Side-chain changes in a minibinder against a DUF3052 domain-containing protein

The target was a DUF3052 domain-containing protein: MSATAGQAQDERGLADRLGLKPGQVVQEIGWDEDADEQLRDSIEALTGSELVDEDYDDVVDVVLMWWRDGDGDLFDALSDAMAVLTDGGQIWLLTPKAGRAGHVEPSDIGEDATTAGLSQTSSISAAGDWSGTRLVAPKARR

The starting minibinder was: DDDFFYDDPDDAYDFLQDQIQDFINALKNGGGLSEETIIGYIKDLKYYAKQFEKLLEKKLEEQ

Here is the predicted structure of the unmutated complex.
């Protein structure tokens, strides 16, 4: 029975905001039980492959990083993520929204990203409890 | 080549609208938000609004 429209066709909104494409390899860092399973499923559906974990031993197109205040040094984590990205790759940094445990202030993300040599290019509401910040490594100018 | 938060003001508007709606929903459904939580929402909204303002300034300079 279903409603006339939309029931089978509405699953793609979460990952579409991340700008991911079929065939991309996405490495997941910082997974824990608070991770949003719908977002993870949406990403895998869009790319066509399962997320790879921190043991993956090759370059990736995207690092999907779940990060909470208290997880350590964000600058170090971002630097490590940059080391595994292909040219033109991106980091999606997922942080708890306001009011949630582990909330990370967006200005602190910007400061640490800049210090790591990354540029912020977008922010989204990635999931109900998670904001997403897209970070890219700038190429040398020219 | 250093990008700001958004390539397109419409995307920034949609994101800010999502953040405002999250705050409204928390007020309606969460029962009694702590002062700390309310302050956190407000700080986040202010930060994102400034990023939207920067994007608009960049777009006007390109015209």
């Amino acid at each position: 029975m279903s409603a006339t429209a939309g029931q089978a066709q509405d699953e793609r909104g979460l990952a579409d905001r991340l700008g991911l494409k079929p065939g991309q390899v996405v490495q997941e860092i910082g997974w824990d039980e608070d991770a949003d399973e719908q977002l993870r499923d949406s990403i895998e559906a869009l790319t066509g492959s399962e997320l790879v974990d921190e043991d993956y031993d090759d370059v990736v197109d995207v690092v999907l990083m779940w990060w909470r205040d208290g997880d350590g040094d964000l600058f170090d984590a971002l630097s490590d993520a940059m080391a595994v990205l292909t040219d033109g790759g991106q980091i999606w940094l997922l942080t708890p929204k306001a009011g949630r445990a582990g909330h990370v202030e967006p200005s602190d993300i910007g400061e640490d990203a800049t210090t790591a040599g990354l540029s912020q290019t977008s922010s989204i509401s990635a999931a109900g409890d998670w904001s997403g910040t897209r970070l890219v490594a700038p190429k040398a100018r020219r | 080549d250093d990008d700001f938060f958004y390539d397109d003001p419409d995307d920034a508007y949609d994101f800010l609208q999502d953040q405002i709606q999250d705050f409204i929903n928390a007020l309606k459904n969460g029962g009694g938000l702590s002062e700390e939580t309310i302050i956190g929402y407000i700080k986040d909204l202010k930060y994102y609004a400034k990023q939207f303002e920067k994007l608009l300034e960049k777009k006007l300079e390109e015209q």

All structures and binding effects described here were predicted by computation, and none was measured.

The first variant carried Y41E, in the binder's second helix, where the tyrosine lay against target A98 and hydrogen-bonded to target R100. Predicted binding after Y41E was reduced, so the starting design remained the baseline. No reliable binding pose emerged. Glutamate could in principle pair with arginine, but its charge apparently did not replace the ring's packing and reach.

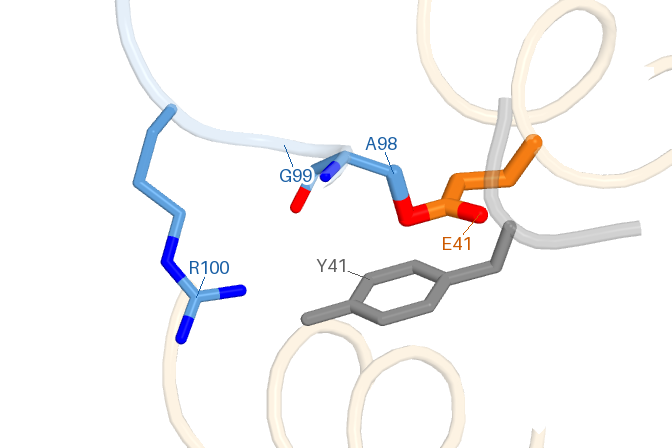
Y41E beside target A98, G99 and R100, with the old side chain gray, the new one orange and target residues blue. Each close-up shows one of several predicted models, with close polar atoms joined by dashes; a bond that most other predictions lack is treated as absent in the text.

F5W/Y48L changed a loop phenylalanine that touched target Q120 and shared a backbone hydrogen bond with target S122, and a second-helix tyrosine resting on target P106. With these mutations, modelled affinity fell. The binder could not be placed with confidence, and either the larger loop ring or the lost helix ring may have been responsible.

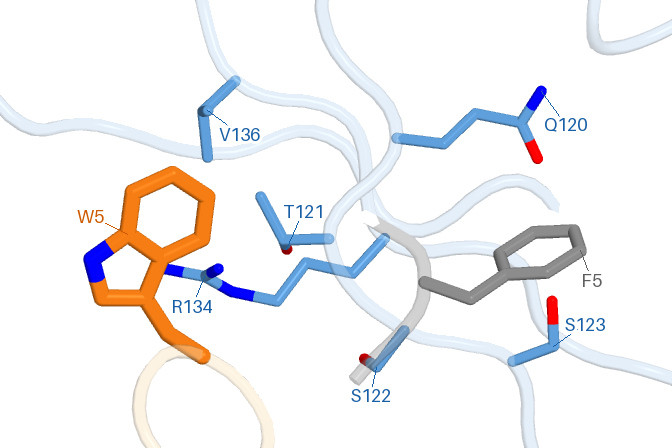
F5W, overlaid on the baseline pose, near target Q120 to S123, R134 and V136.

F5V/Y48F altered the same binder residues, facing target Q120, S122 and P106. When introduced, the pair impaired predicted binding. Again there was no dependable pose. Keeping a ring at position 48 was insufficient here, though the effects of the missing hydroxyl and the valine could not be separated.

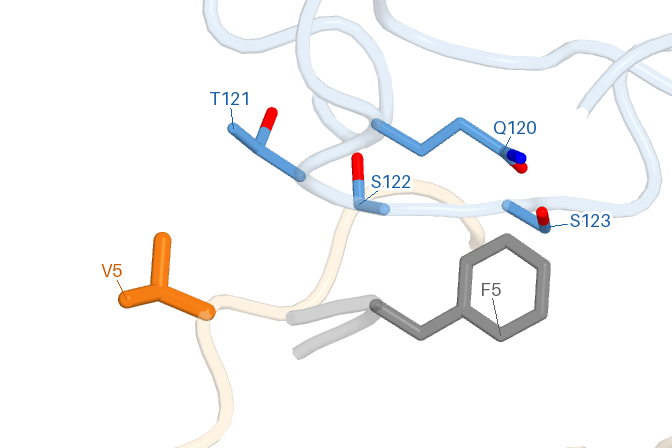
F5V, overlaid on the baseline pose, near target Q120 to S123.

D11E lengthened an acidic side chain in the first helix that had no stable target contact. Computed binding afterward was about the same, and the mutation was set aside. The glutamate found no lasting partner either.

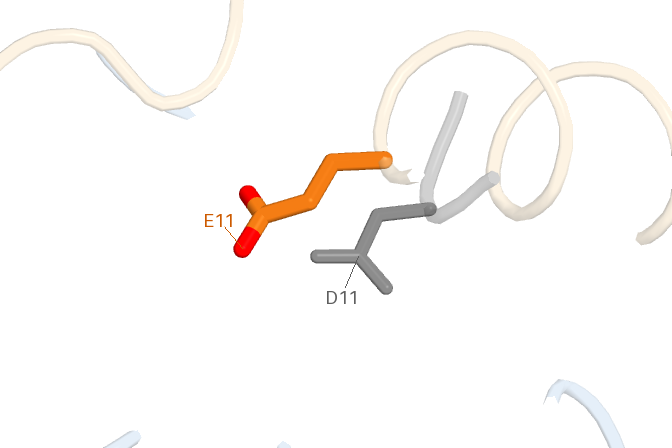
D11E, with no target residue close enough to draw.

G40A added a methyl group to a second-helix glycine that grazed target A98. Predicted affinity rose, and this variant became the baseline. The alanine lightly touched target A98 and H103. It may have filled a small gap or steadied the helix, since alanine favors helices more than glycine does.

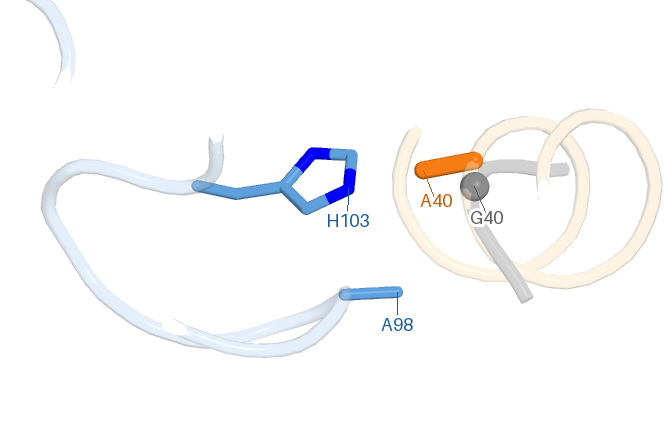
G40A beside target A98 and H103.

D44F replaced a second-helix aspartate that hydrogen-bonded to target H103 and lay against target P106. The mutation weakened modelled binding. Phenylalanine only brushed P106, and the salt bridges from binder D18 to target R17 and binder K43 to target E105 disappeared, as did the packing of binder Y6 on target S122. Binder Q19 and T37 gained contacts with target K97 and G99, respectively. The ring was probably too bulky to fit without disturbing the interface.

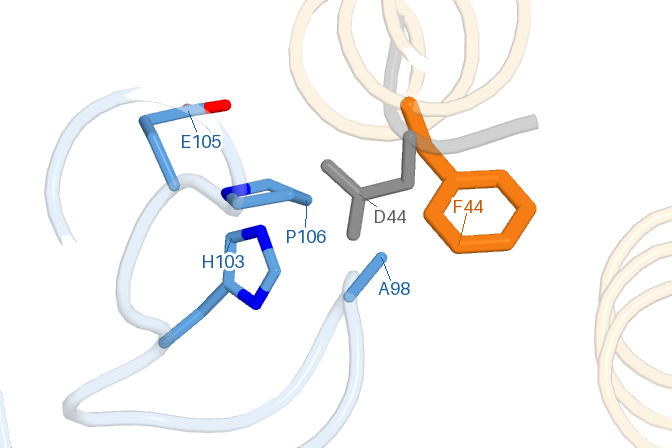
D44F beside target A98, H103, E105 and P106.

F4Q/D44Y changed that aspartate again, along with a loop phenylalanine that skimmed target T121. Predicted binding was greatly reduced. No credible pose remained, consistent with poor tolerance of a ring at position 44, although F4Q may have contributed.

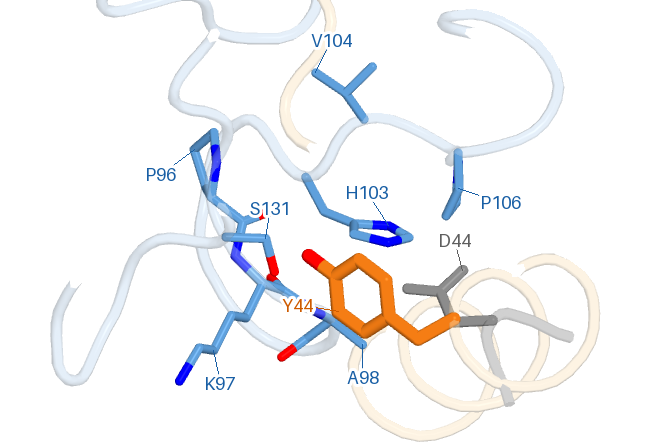
D44Y, overlaid on the baseline pose, among target residues including A98, H103 and P106.

D7E/Y47F altered a loop aspartate in marginal contact with target T121 and a second-helix tyrosine lying on target P106 and S107. Computed affinity rose, and both mutations entered the baseline. Binder F47 kept the same packing, while E7 had no persistent contact, so the contacts did not explain the gain.

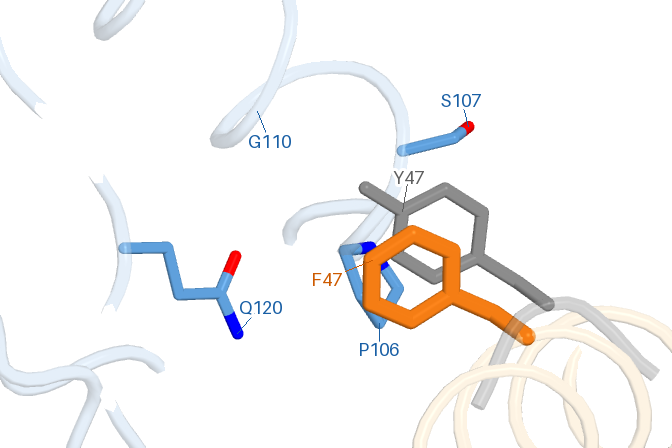
Y47F beside target P106, S107, G110 and Q120.

A12L/F47Y enlarged a first-helix alanine with no stable target contact and restored the hydroxyl on the ring facing target P106 and S107. The pair improved predicted binding and was carried forward. Binder L12 stayed off the target and Y47 packed as before, but binder Y6 gained packing on target T121 and a hydrogen bond to target S123, and binder E7 paired its backbone with that of T121. Leucine may have helped seat the loop indirectly, though it was not tested alone.

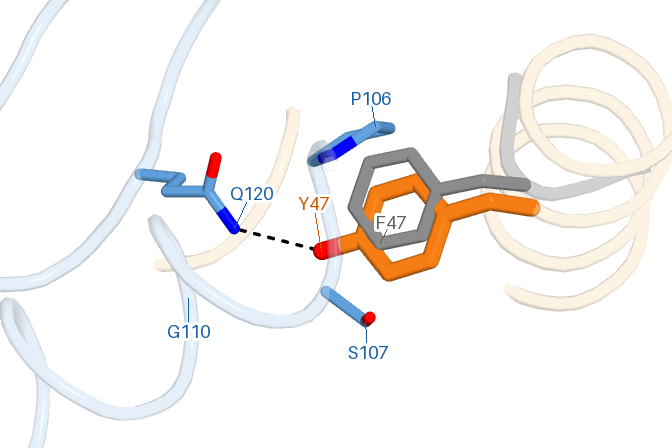
F47Y beside target P106, S107, G110 and Q120.

F5N/D11E changed the loop phenylalanine, by now only grazing target Q120 and T121, and the first-helix aspartate, which brushed target S123. Modelled binding afterward was improved, giving a new baseline. Binder N5 formed a backbone-to-backbone hydrogen bond with target Q120, and binder E11 hydrogen-bonded to target S122 and lay against target I124, while binder E7 lost its backbone bond. D11E alone had made little difference earlier, so its extra reach may have been useful only beside the altered loop, or F5N may have supplied the gain.

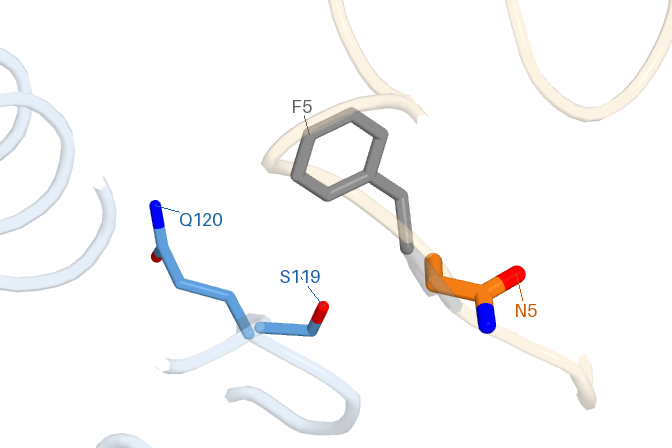
F5N beside target S119 and Q120.

D22A/A40G removed a first-helix carboxylate salt-bridged to target R100 and the methyl group near target A98 and H103. Predicted affinity fell sharply. The model gave no reliable pose. Losing the charge pair and undoing an earlier gain plausibly both mattered, in unknown proportions.

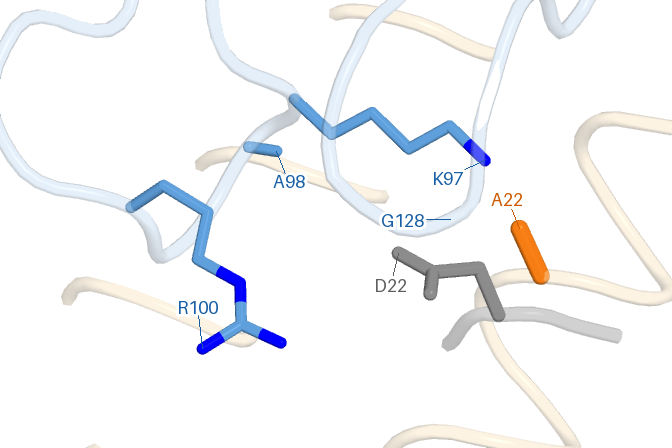
D22A near target K97, A98, R100 and G128.

Q19I replaced a first-helix glutamine that lightly touched target K97 and S131. It strengthened computed binding and joined the baseline. Isoleucine made no steady target contact itself, but binder D2 now lay against target G110, and binder D3 gained a backbone hydrogen bond to target T114 and packing on target S119. The benefit seemed indirect, perhaps from a subtle change in how the binder sat.

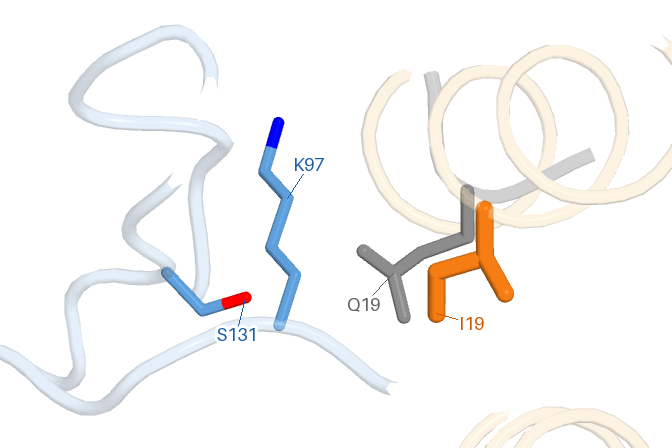
Q19I near target K97 and S131.

T37D placed a charge on a second-helix position resting against target G99. Predicted binding was essentially unchanged, and the baseline stood. Aspartate kept the contact, suggesting that it did not specifically require threonine.

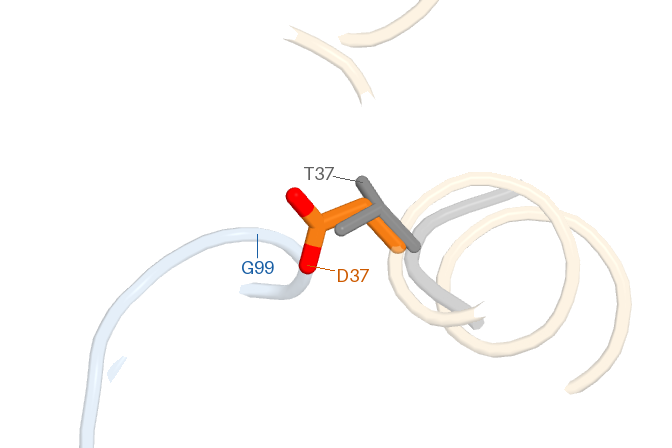
T37D beside target G99.

F15V shrank a first-helix residue that spanned target S123, I124, S125 and S131. Modelled affinity dropped steeply. Valine reached only S123 and I124, binder D2 lost its contact with target G110, and binder D3 lost its backbone bonds to target T114 and Q120. The broad ring probably anchored the helix on the target's strands and thereby helped position the loop.

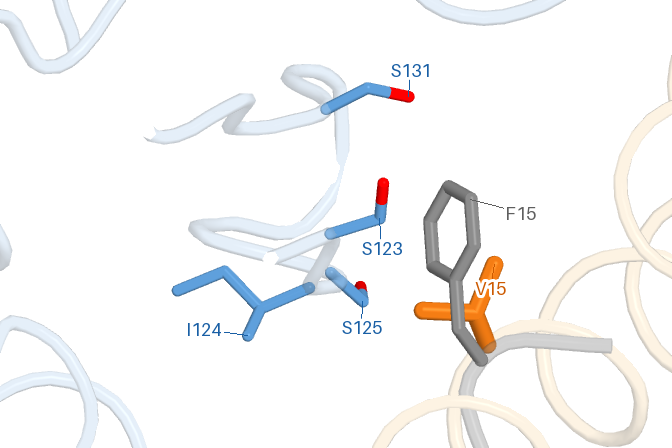
F15V against target S123, I124, S125 and S131.

D44T returned to the aspartate that contacted target H103 and P106. It had little effect on predicted binding and was not kept. Threonine retained the P106 packing without the H103 hydrogen bond, and binder D3 gained packing on target T114. Set beside the aromatic replacements, this suggested that compact size mattered more than that bond.

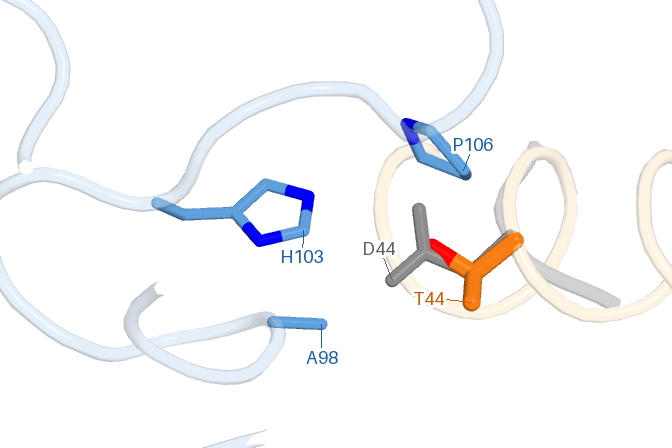
D44T beside target A98, H103 and P106.

E61R reversed a charge near the end of the second helix, with no stable target contact. Computed binding afterward was about the same, leaving the baseline in place. Binder D3 gained packing on target T114, but the arginine found no partner, probably lying too far from the interface.

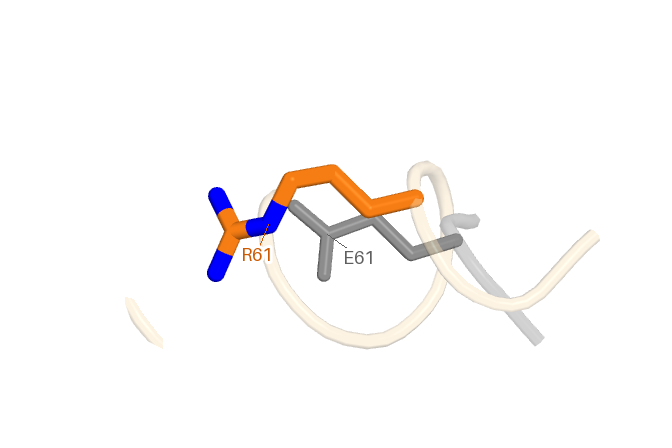
E61R, with no target residue close enough to draw.

Y6L/K43L replaced a loop tyrosine that lay along target Q120 to S123 and hydrogen-bonded to S123, and a second-helix lysine salt-bridged to target E105. Predicted affinity fell greatly. The binder shifted: its L6 had no lasting contact, its L43 met target I124, and its D2 and D3 lost contacts with target G110, T114 and S119. Either original side chain, or both, may have held the binder in register.

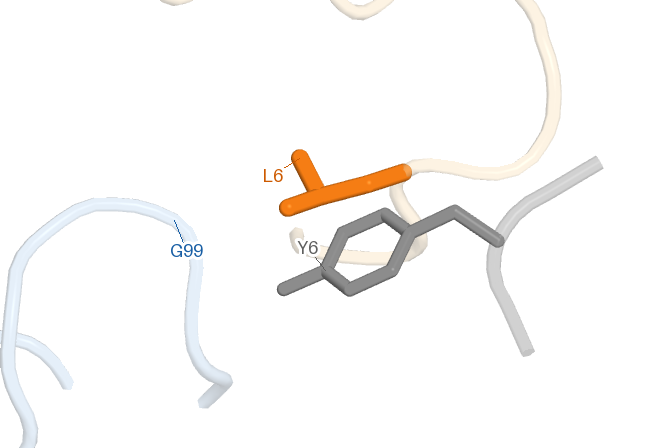
Y6L, with the earlier binder overlaid on the variant's pose and target G99 drawn.

Q17M/E53I made a position in each helix hydrophobic, neither in steady contact with the target. The pair left modelled binding about the same and was not adopted. Neither new side chain engaged the target, which likely explained the indifference.

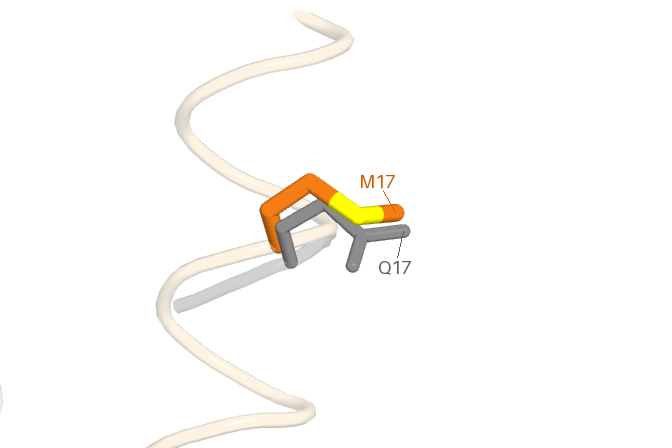
Q17M, with no target residue close enough to draw.

The best design carried F5N/D7E/D11E/A12L/Q19I/G40A and was predicted to bind far better than the start, with a confidently modelled interface: DDDFNYEDPDELYDFLQDIIQDFINALKNGGGLSEETIIAYIKDLKYYAKQFEKLLEKKLEEQ

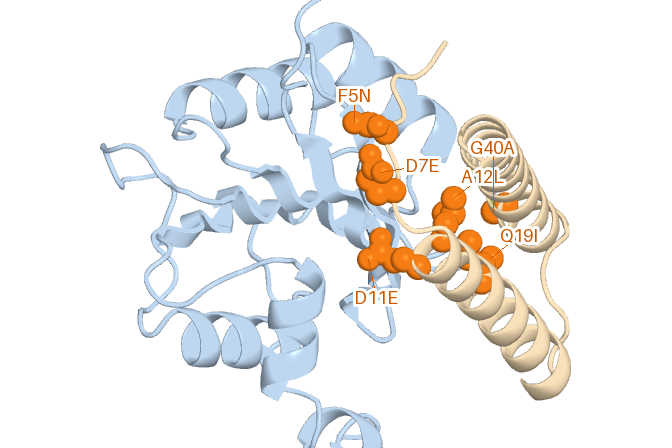
The final complex, with the target pale blue, the binder pale orange and side chains that differ from the start as orange spheres.

The predictions favored a binder that laid its N-terminal loop and first helix along the target strand from S119 to S125. Binder D3 and N5 supplied backbone hydrogen bonds, aromatic Y6 and F15 covered the strand, and E11 reached target S122 and I124. The evidence for a large ring was clearest at binder position 15. Across the neighboring target loop and helix, the preferred design paired binder D22 with target R100 and binder K43 with target E105, set binder Y41 against target A98 and R100, and placed rings at positions 47 and 48 on target P106. Binder position 40 favored alanine over glycine, and position 44 suited a compact aspartate or threonine. Hydrophobic I19, and possibly L12, appeared to help without steady target contact.

The predictions argued against shrinking binder F15, putting glutamate at 41 or placing a ring at 44. Variants replacing binder Y6, D22, K43 or Y48 also fared worse, though always alongside another mutation. The substitutions tried at binder positions 17, 37, 53 and 61 made little predicted difference.